Mutating a minibinder against a DinB family protein

The target is a DinB family protein from Chitinophagaceae, possibly a single domain of it. The site spans helices, strands and loops, with a mix of aromatic, charged and polar residues.

Target sequence: MANVDYNRIPEYYHRYVRQVEDLDLEAALRSRRDAILPVLRTLPDQQWDFAYAAGKWTIKELVLHIIDAERIFAYRALRFSRQDSTPLPSFDENRFAEKSEAGRRSPSSLLRELETVLDSTDTLFEGFSAEQLNQEGVASNNPVYVRGIAYIICGHILHHVGILKERYLQPATA

Starting minibinder, 66 residues: QRLSRSEMNDILFGNKEKLAKLSPEQAAQIIEYRKKHPDFDEEFLVKFLEKYMTPEQRERLRALLR

Folding the sequences together gives this model.
Amino acid sequence: MANVDYNRIPEYYHRYVRQVEDLDLEAALRSRRDAILPVLRTLPDQQWDFAYAAGKWTIKELVLHIIDAERIFAYRALRFSRQDSTPLPSFDENRFAEKSEAGRRSPSSLLRELETVLDSTDTLFEGFSAEQLNQEGVASNNPVYVRGIAYIICGHILHHVGILKERYLQPATA
Amino acid sequence: QRLSRSEMNDILFGNKEKLAKLSPEQAAQIIEYRKKHPDFDEEFLVKFLEKYMTPEQRERLRALLR
């Protein structure tokens, strides 16, 4: 049995889900924590203001994007688990980053918020029954199911950890 | 036909009906909108957004991106 049903997940997110498709739910949730927390905990404070090119998000903005996205996805999972059929909106990631004031935040406060959101998501999904995990709803005018949202969350973090390592933490030149 | 930010997000995150009606100019708008993102990948976005386009429309999209 596959861990996730791609027919019930919007196509844009399939590239995230592939990164965790072979993990059961508990292992997928653990893998996202293990991927992101060690990297951020070892990052020197001043590097959190770095962007690898003009106009790109800083690491602080990227971390807040991850926090915001997880909150939004977890909220969708909560509502759909309760069989709330209300269509839910997308969110404007650029506006959220622009209005976040991420540069004002300390790295330690961002890490604390990330850890809190990771714990909240973990306990939310831990509490779902098989029936609740199977519920479906509509977000951004596209159907998605609760179990699928967990895999989107996990793959999204792994994807951005890859981007962080490849584009932010690699020296561009001397 | 300019898209609102809400419409751009709906198309990008999977509204198949709006994706099927997407013009090359609108696709170029979405690609520009995504340039700030740390994972920006023009090739991925072009392939995703051109899914329902004719060969002529795909050619026009590439011209707009030059």

All structures and effects on binding here are computed predictions, not measurements. Each candidate is made from, and compared with, the current lead, which at first is the starting design.

Q: What does R5N do in the binder's first helix?

A: It is computed to be favorable. R5 forms a salt bridge with target D92 but lies near target R95, another positive charge. N5 still packs against D92 and hydrogen-bonds to it, so the gain plausibly comes from shedding repulsion while keeping a partner. R5N joins the current lead.

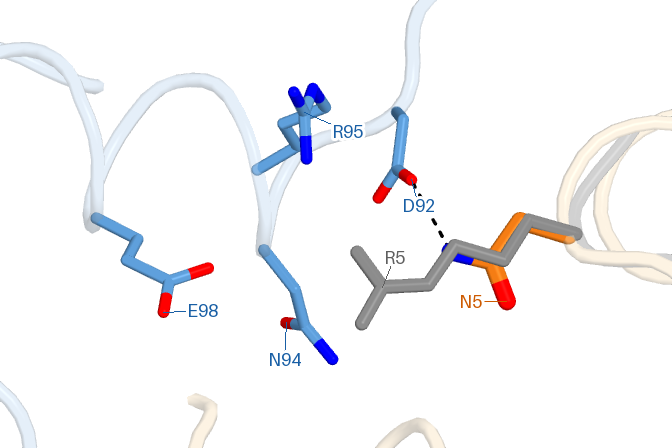
R5N near target D92 and R95, with the old side chain gray, the new one orange and target residues blue. In every panel, a dashed line is a polar contact in that particular model; a bond that most other predictions lack is treated as absent in the text.

Q: How does N15Y fare in the loop after that helix?

A: It is predicted to stabilize the complex. N15 only grazes target S140 and N141. Y15 rests against target I9, P10, N142 and P143 and hydrogen-bonds to the backbones of R8, I9 and P143. Binder N9 and D10 also gain hydrogen bonds, while G14 loses one. A broad ring with a polar tip seems suited to this patch of prolines and exposed backbone. The current lead now carries R5N+N15Y.

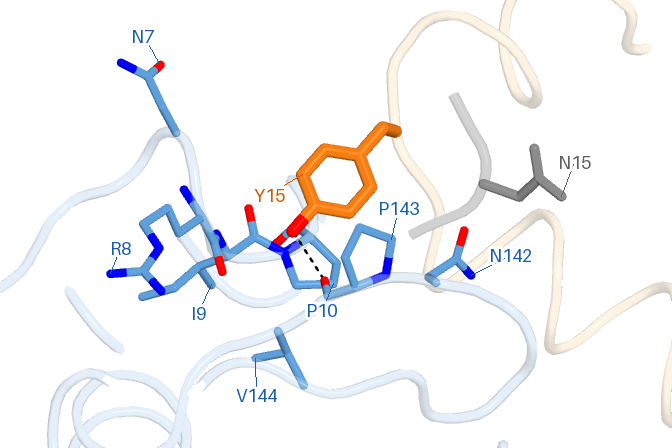
N15Y beside target I9, P10 and P143, with the old binder laid onto the new pose.

Q: What about G14N, next door in the loop?

A: It is predicted to be severely damaging. G14 sits lightly against target P10, E11 and N142. Asparagine packs against target N141, but binder D10 loses its contacts with target S140 and N141, suggesting that the added side chain displaces a useful neighbor.

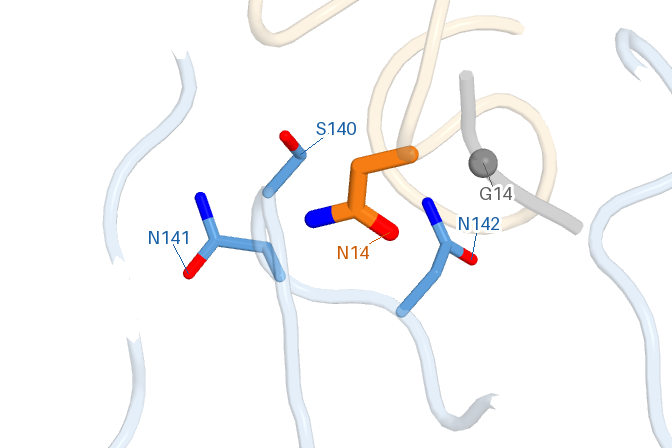
G14N with target S140, N141 and N142.

Q: How does F40Q play out in the loop after helix 3?

A: It is predicted to be tolerated, without gain, and is not kept. The backbone hydrogen bond from F40 to target R167 fades to a faint contact. The ring itself has no steady target partner, which may explain the indifference.

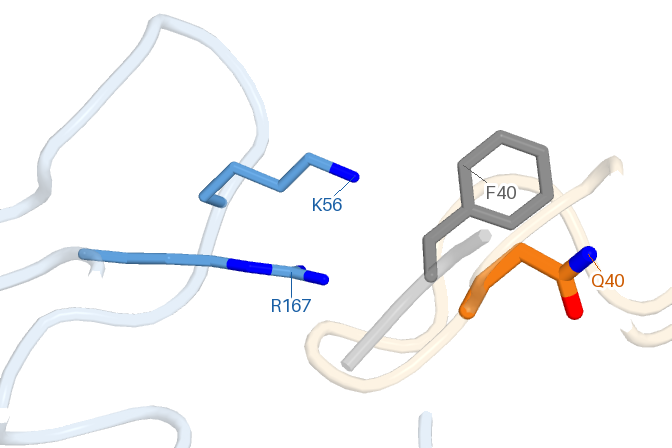
F40Q near target K56 and R167.

Q: What follows from K18L in helix 2?

A: This candidate is computed to be strongly unfavorable. K18 hydrogen-bonds to target N142 and the backbone of N141, and packs against N142. Leucine, shorter and without a side-chain donor, makes no lasting contact. The target loop appears to need lysine's polar reach.

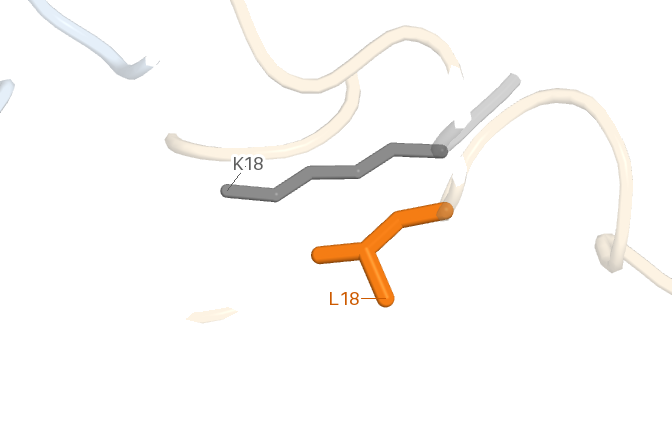
K18L, with the old binder laid onto the new pose.

Q: And L19M, one position along?

A: It is predicted to destabilize the complex greatly. L19 merely brushes target E11, and methionine finds no steady partner, so the local contacts do not explain so large an effect. Binder N9 and D10 lose hydrogen bonds to target F91 and S140, respectively, hinting at a wider shift.

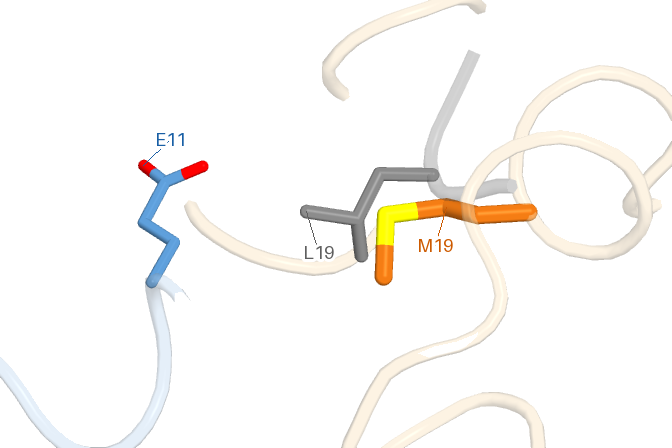
L19M beside target E11.

Q: What happens with L12A in helix 1?

A: The computed effect is neutral, and the current lead stands. Leucine packs against target Y12, which alanine hardly reaches. New hydrogen bonds from binder N9 and D10 may offset the lost packing.

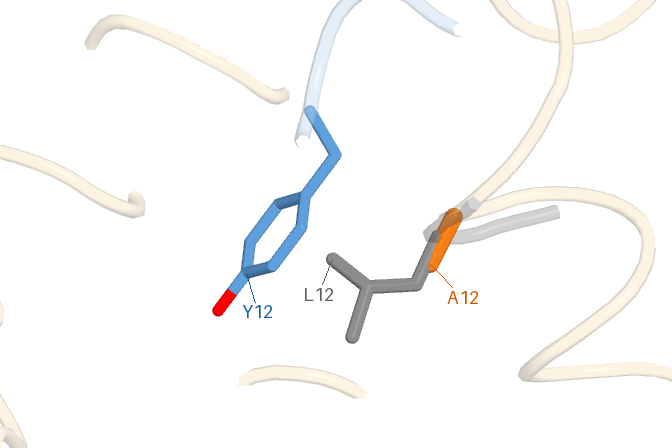
L12A beside target Y12.

Q: Where does K51H, in helix 4, leave the design?

A: It is predicted to be tolerated but brings no advantage. K51 forms a salt bridge with target E11, whereas histidine holds no steady contact. That bridge apparently adds little, as is common when water competes for the charges.

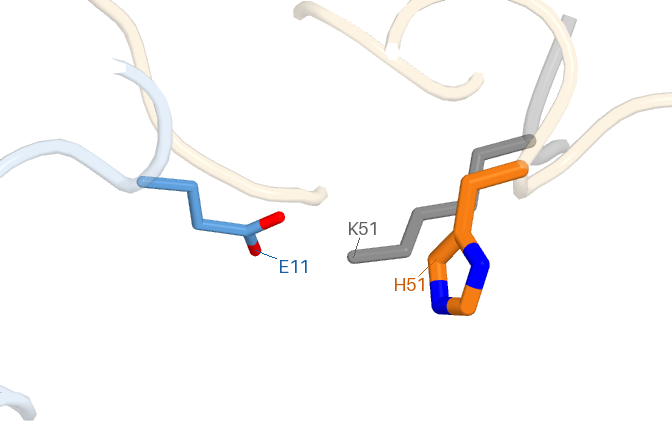
K51H with target E11.

Q: What does adding a hydroxyl through F13Y do in helix 1?

A: Predicted binding is essentially unchanged. Both rings lie against target Y12 and Y13. The hydroxyl gains a hydrogen bond to target E93 while binder H37 loses its own, so this may be an even trade. F13 stays.

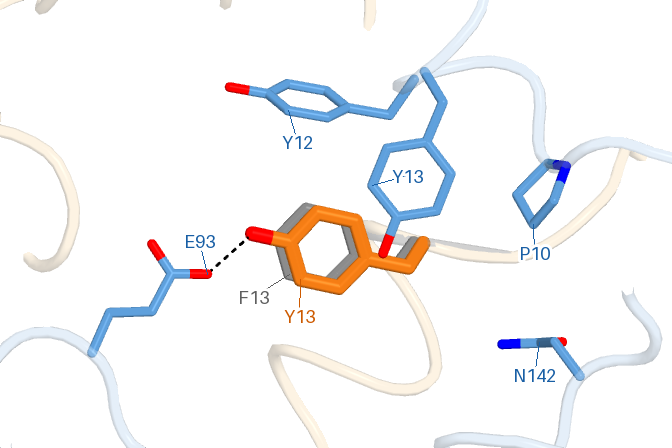
F13Y among target Y12, Y13 and E93.

Q: How does the loop respond to G14Y?

A: The mutation is computed to be highly unfavorable. Where glycine makes only light contact, tyrosine packs against target N141 and N142, yet binder D10 again loses its bond to target S140. The new packing seems to cost more than it returns.

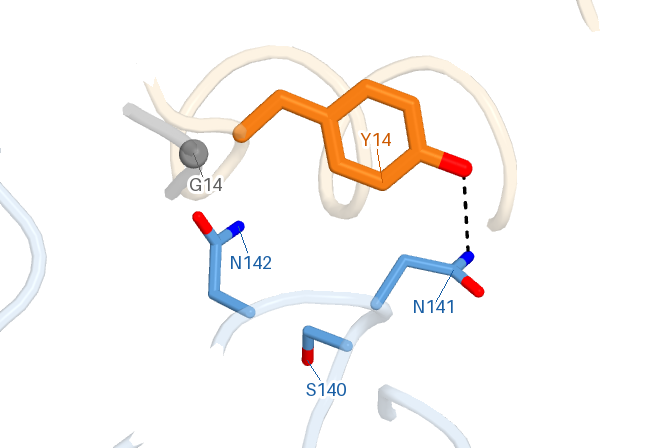
G14Y with target S140, N141 and N142.

Q: What comes of D39Y in the loop after helix 3?

A: It is predicted to be tolerated, with no net benefit. D39 makes a salt bridge with target R15 and a hydrogen bond to H159. Tyrosine gives these up, keeps contact with target H160 and I163, and reaches W57, L62 and Y168, hydrogen-bonding to the last. This pocket seems to accept either charge pairing or aromatic packing. D39 stays.

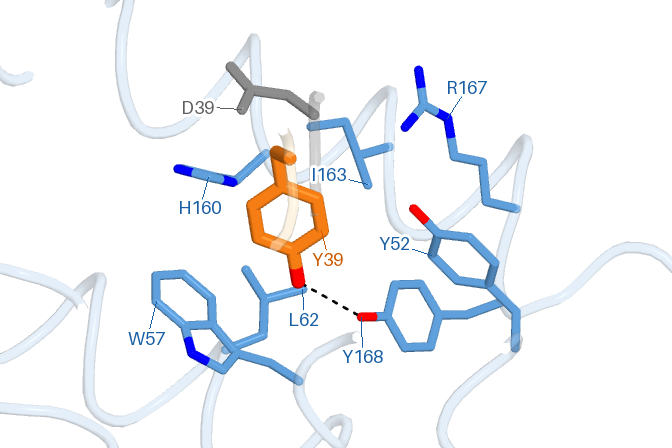
D39Y among target W57, L62, H160, I163 and Y168.

Q: What is the effect of the loop mutation G14Q?

A: It is predicted to destabilize the complex sharply. Glutamine adds packing against target N141, but, as with asparagine and tyrosine, binder N9 loses its packing with target S90 and binder D10 its bond to target S140. The loop probably needs glycine's small size or backbone freedom.

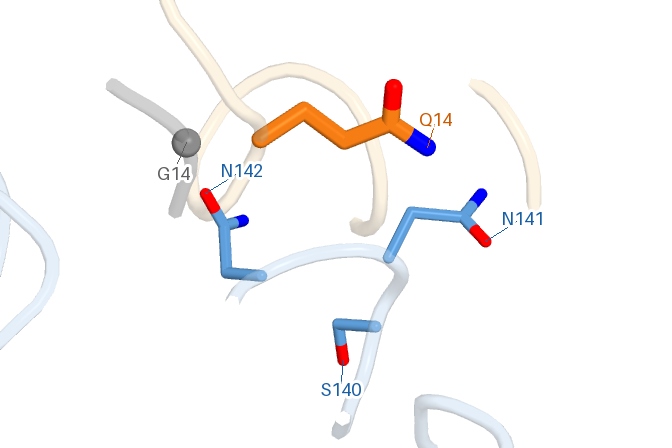
G14Q with target S140, N141 and N142.

Q: How does Y15L, in the same loop, compare with the current lead?

A: It is predicted to be very damaging. Leucine retains only the packing against target N142, losing I9, P10, P143 and tyrosine's hydrogen bonds to the target backbone. Hydrophobic character alone seems insufficient here.

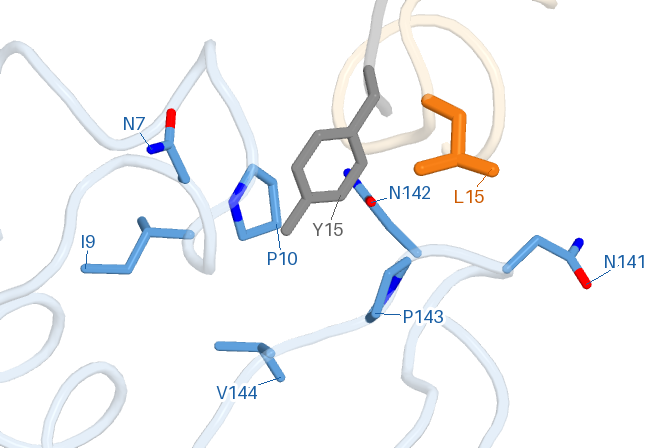
Y15L near target I9, P10, N142 and P143.

Q: What does H37V do, just beyond helix 3?

A: It is computed to be neutral and is not adopted. Valine keeps histidine's backbone hydrogen bond to target K56 and its packing against W57, but loses the hydrogen bonds to target E93 and N94, which therefore look dispensable.

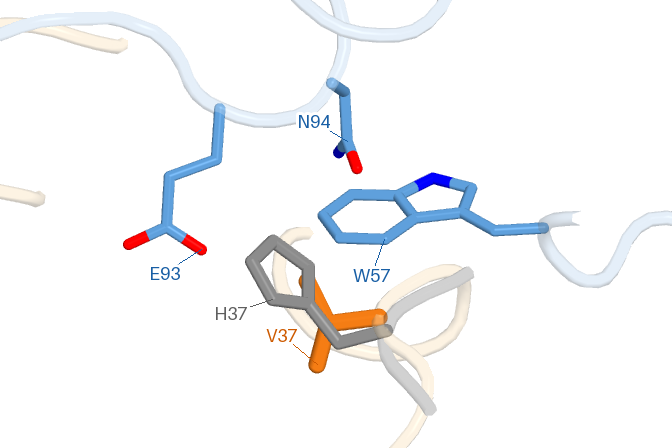
H37V near target W57, E93 and N94.

Q: And H37S at that loop position?

A: This candidate is predicted to be tolerated, on a par with the current lead. Serine also gives up the packing against target W57, leaving only the backbone bond to target K56. The side chain seems to matter little.

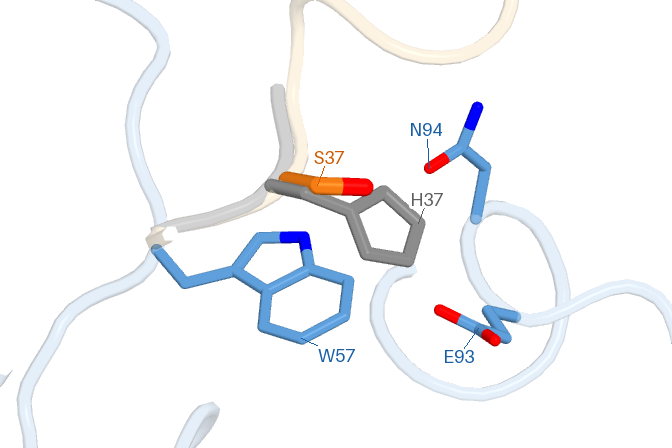
H37S near target W57, E93 and N94.

Q: What results from N9Q in helix 1?

A: The computed outcome is about the same, so N9 remains. Both amides pack against target S90 and hydrogen-bond to the backbone of F91. Glutamine adds a bond to S90 without apparent benefit.

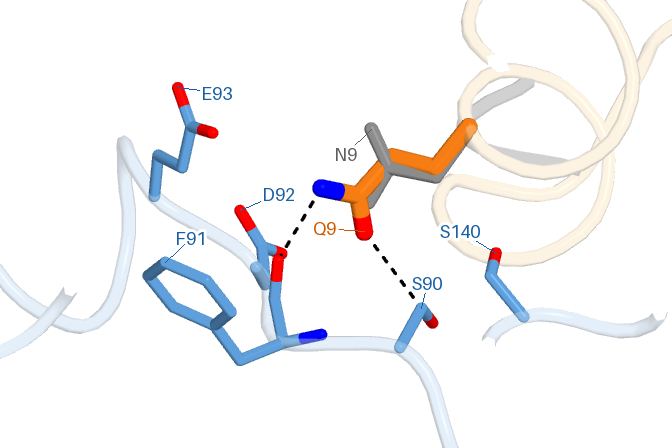
N9Q beside target S90 and F91.

The best design overall is R5N+N15Y. It is computed to be far more favorable than the start, and its interface is predicted with confidence.

Final sequence: QRLSNSEMNDILFGYKEKLAKLSPEQAAQIIEYRKKHPDFDEEFLVKFLEKYMTPEQRERLRALLR

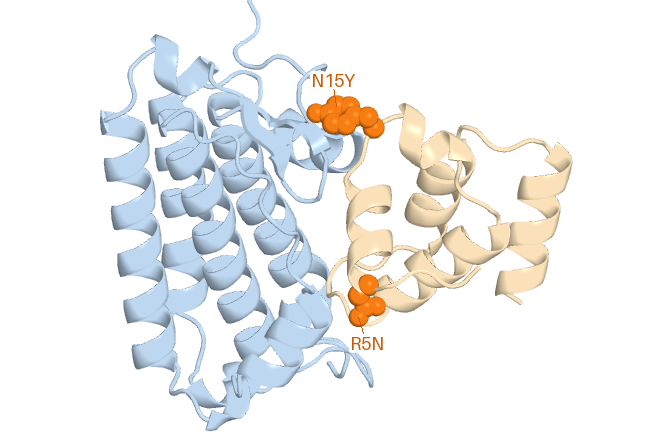
The final complex, with the target pale blue, the binder pale orange and the side chains of R5N+N15Y as orange spheres.

The predictions favor, above all, a close fit to the target's R8 to P10 and S140 to P143 segments. On the binder, that means tyrosine at 15 for packing and hydrogen bonds, glycine at 14, lysine at 18 and probably an undisturbed D10. They also favor neutral asparagine over arginine at 5, facing target D92 and R95, and leucine over methionine at 19, for unclear reasons.

The rest of the modelled interface sets binder aromatics 13, 44 and 48 around target Y12, and binder P38 against target W57 and Y168, though of these only 13 is varied. Binder positions 9, 12, 13, 37, 39, 40 and 51 accept the mutations tried without improving. The predictions argue against bulk at 14, against leucine at 15 or 18, and against assuming that an extra contact makes a better design.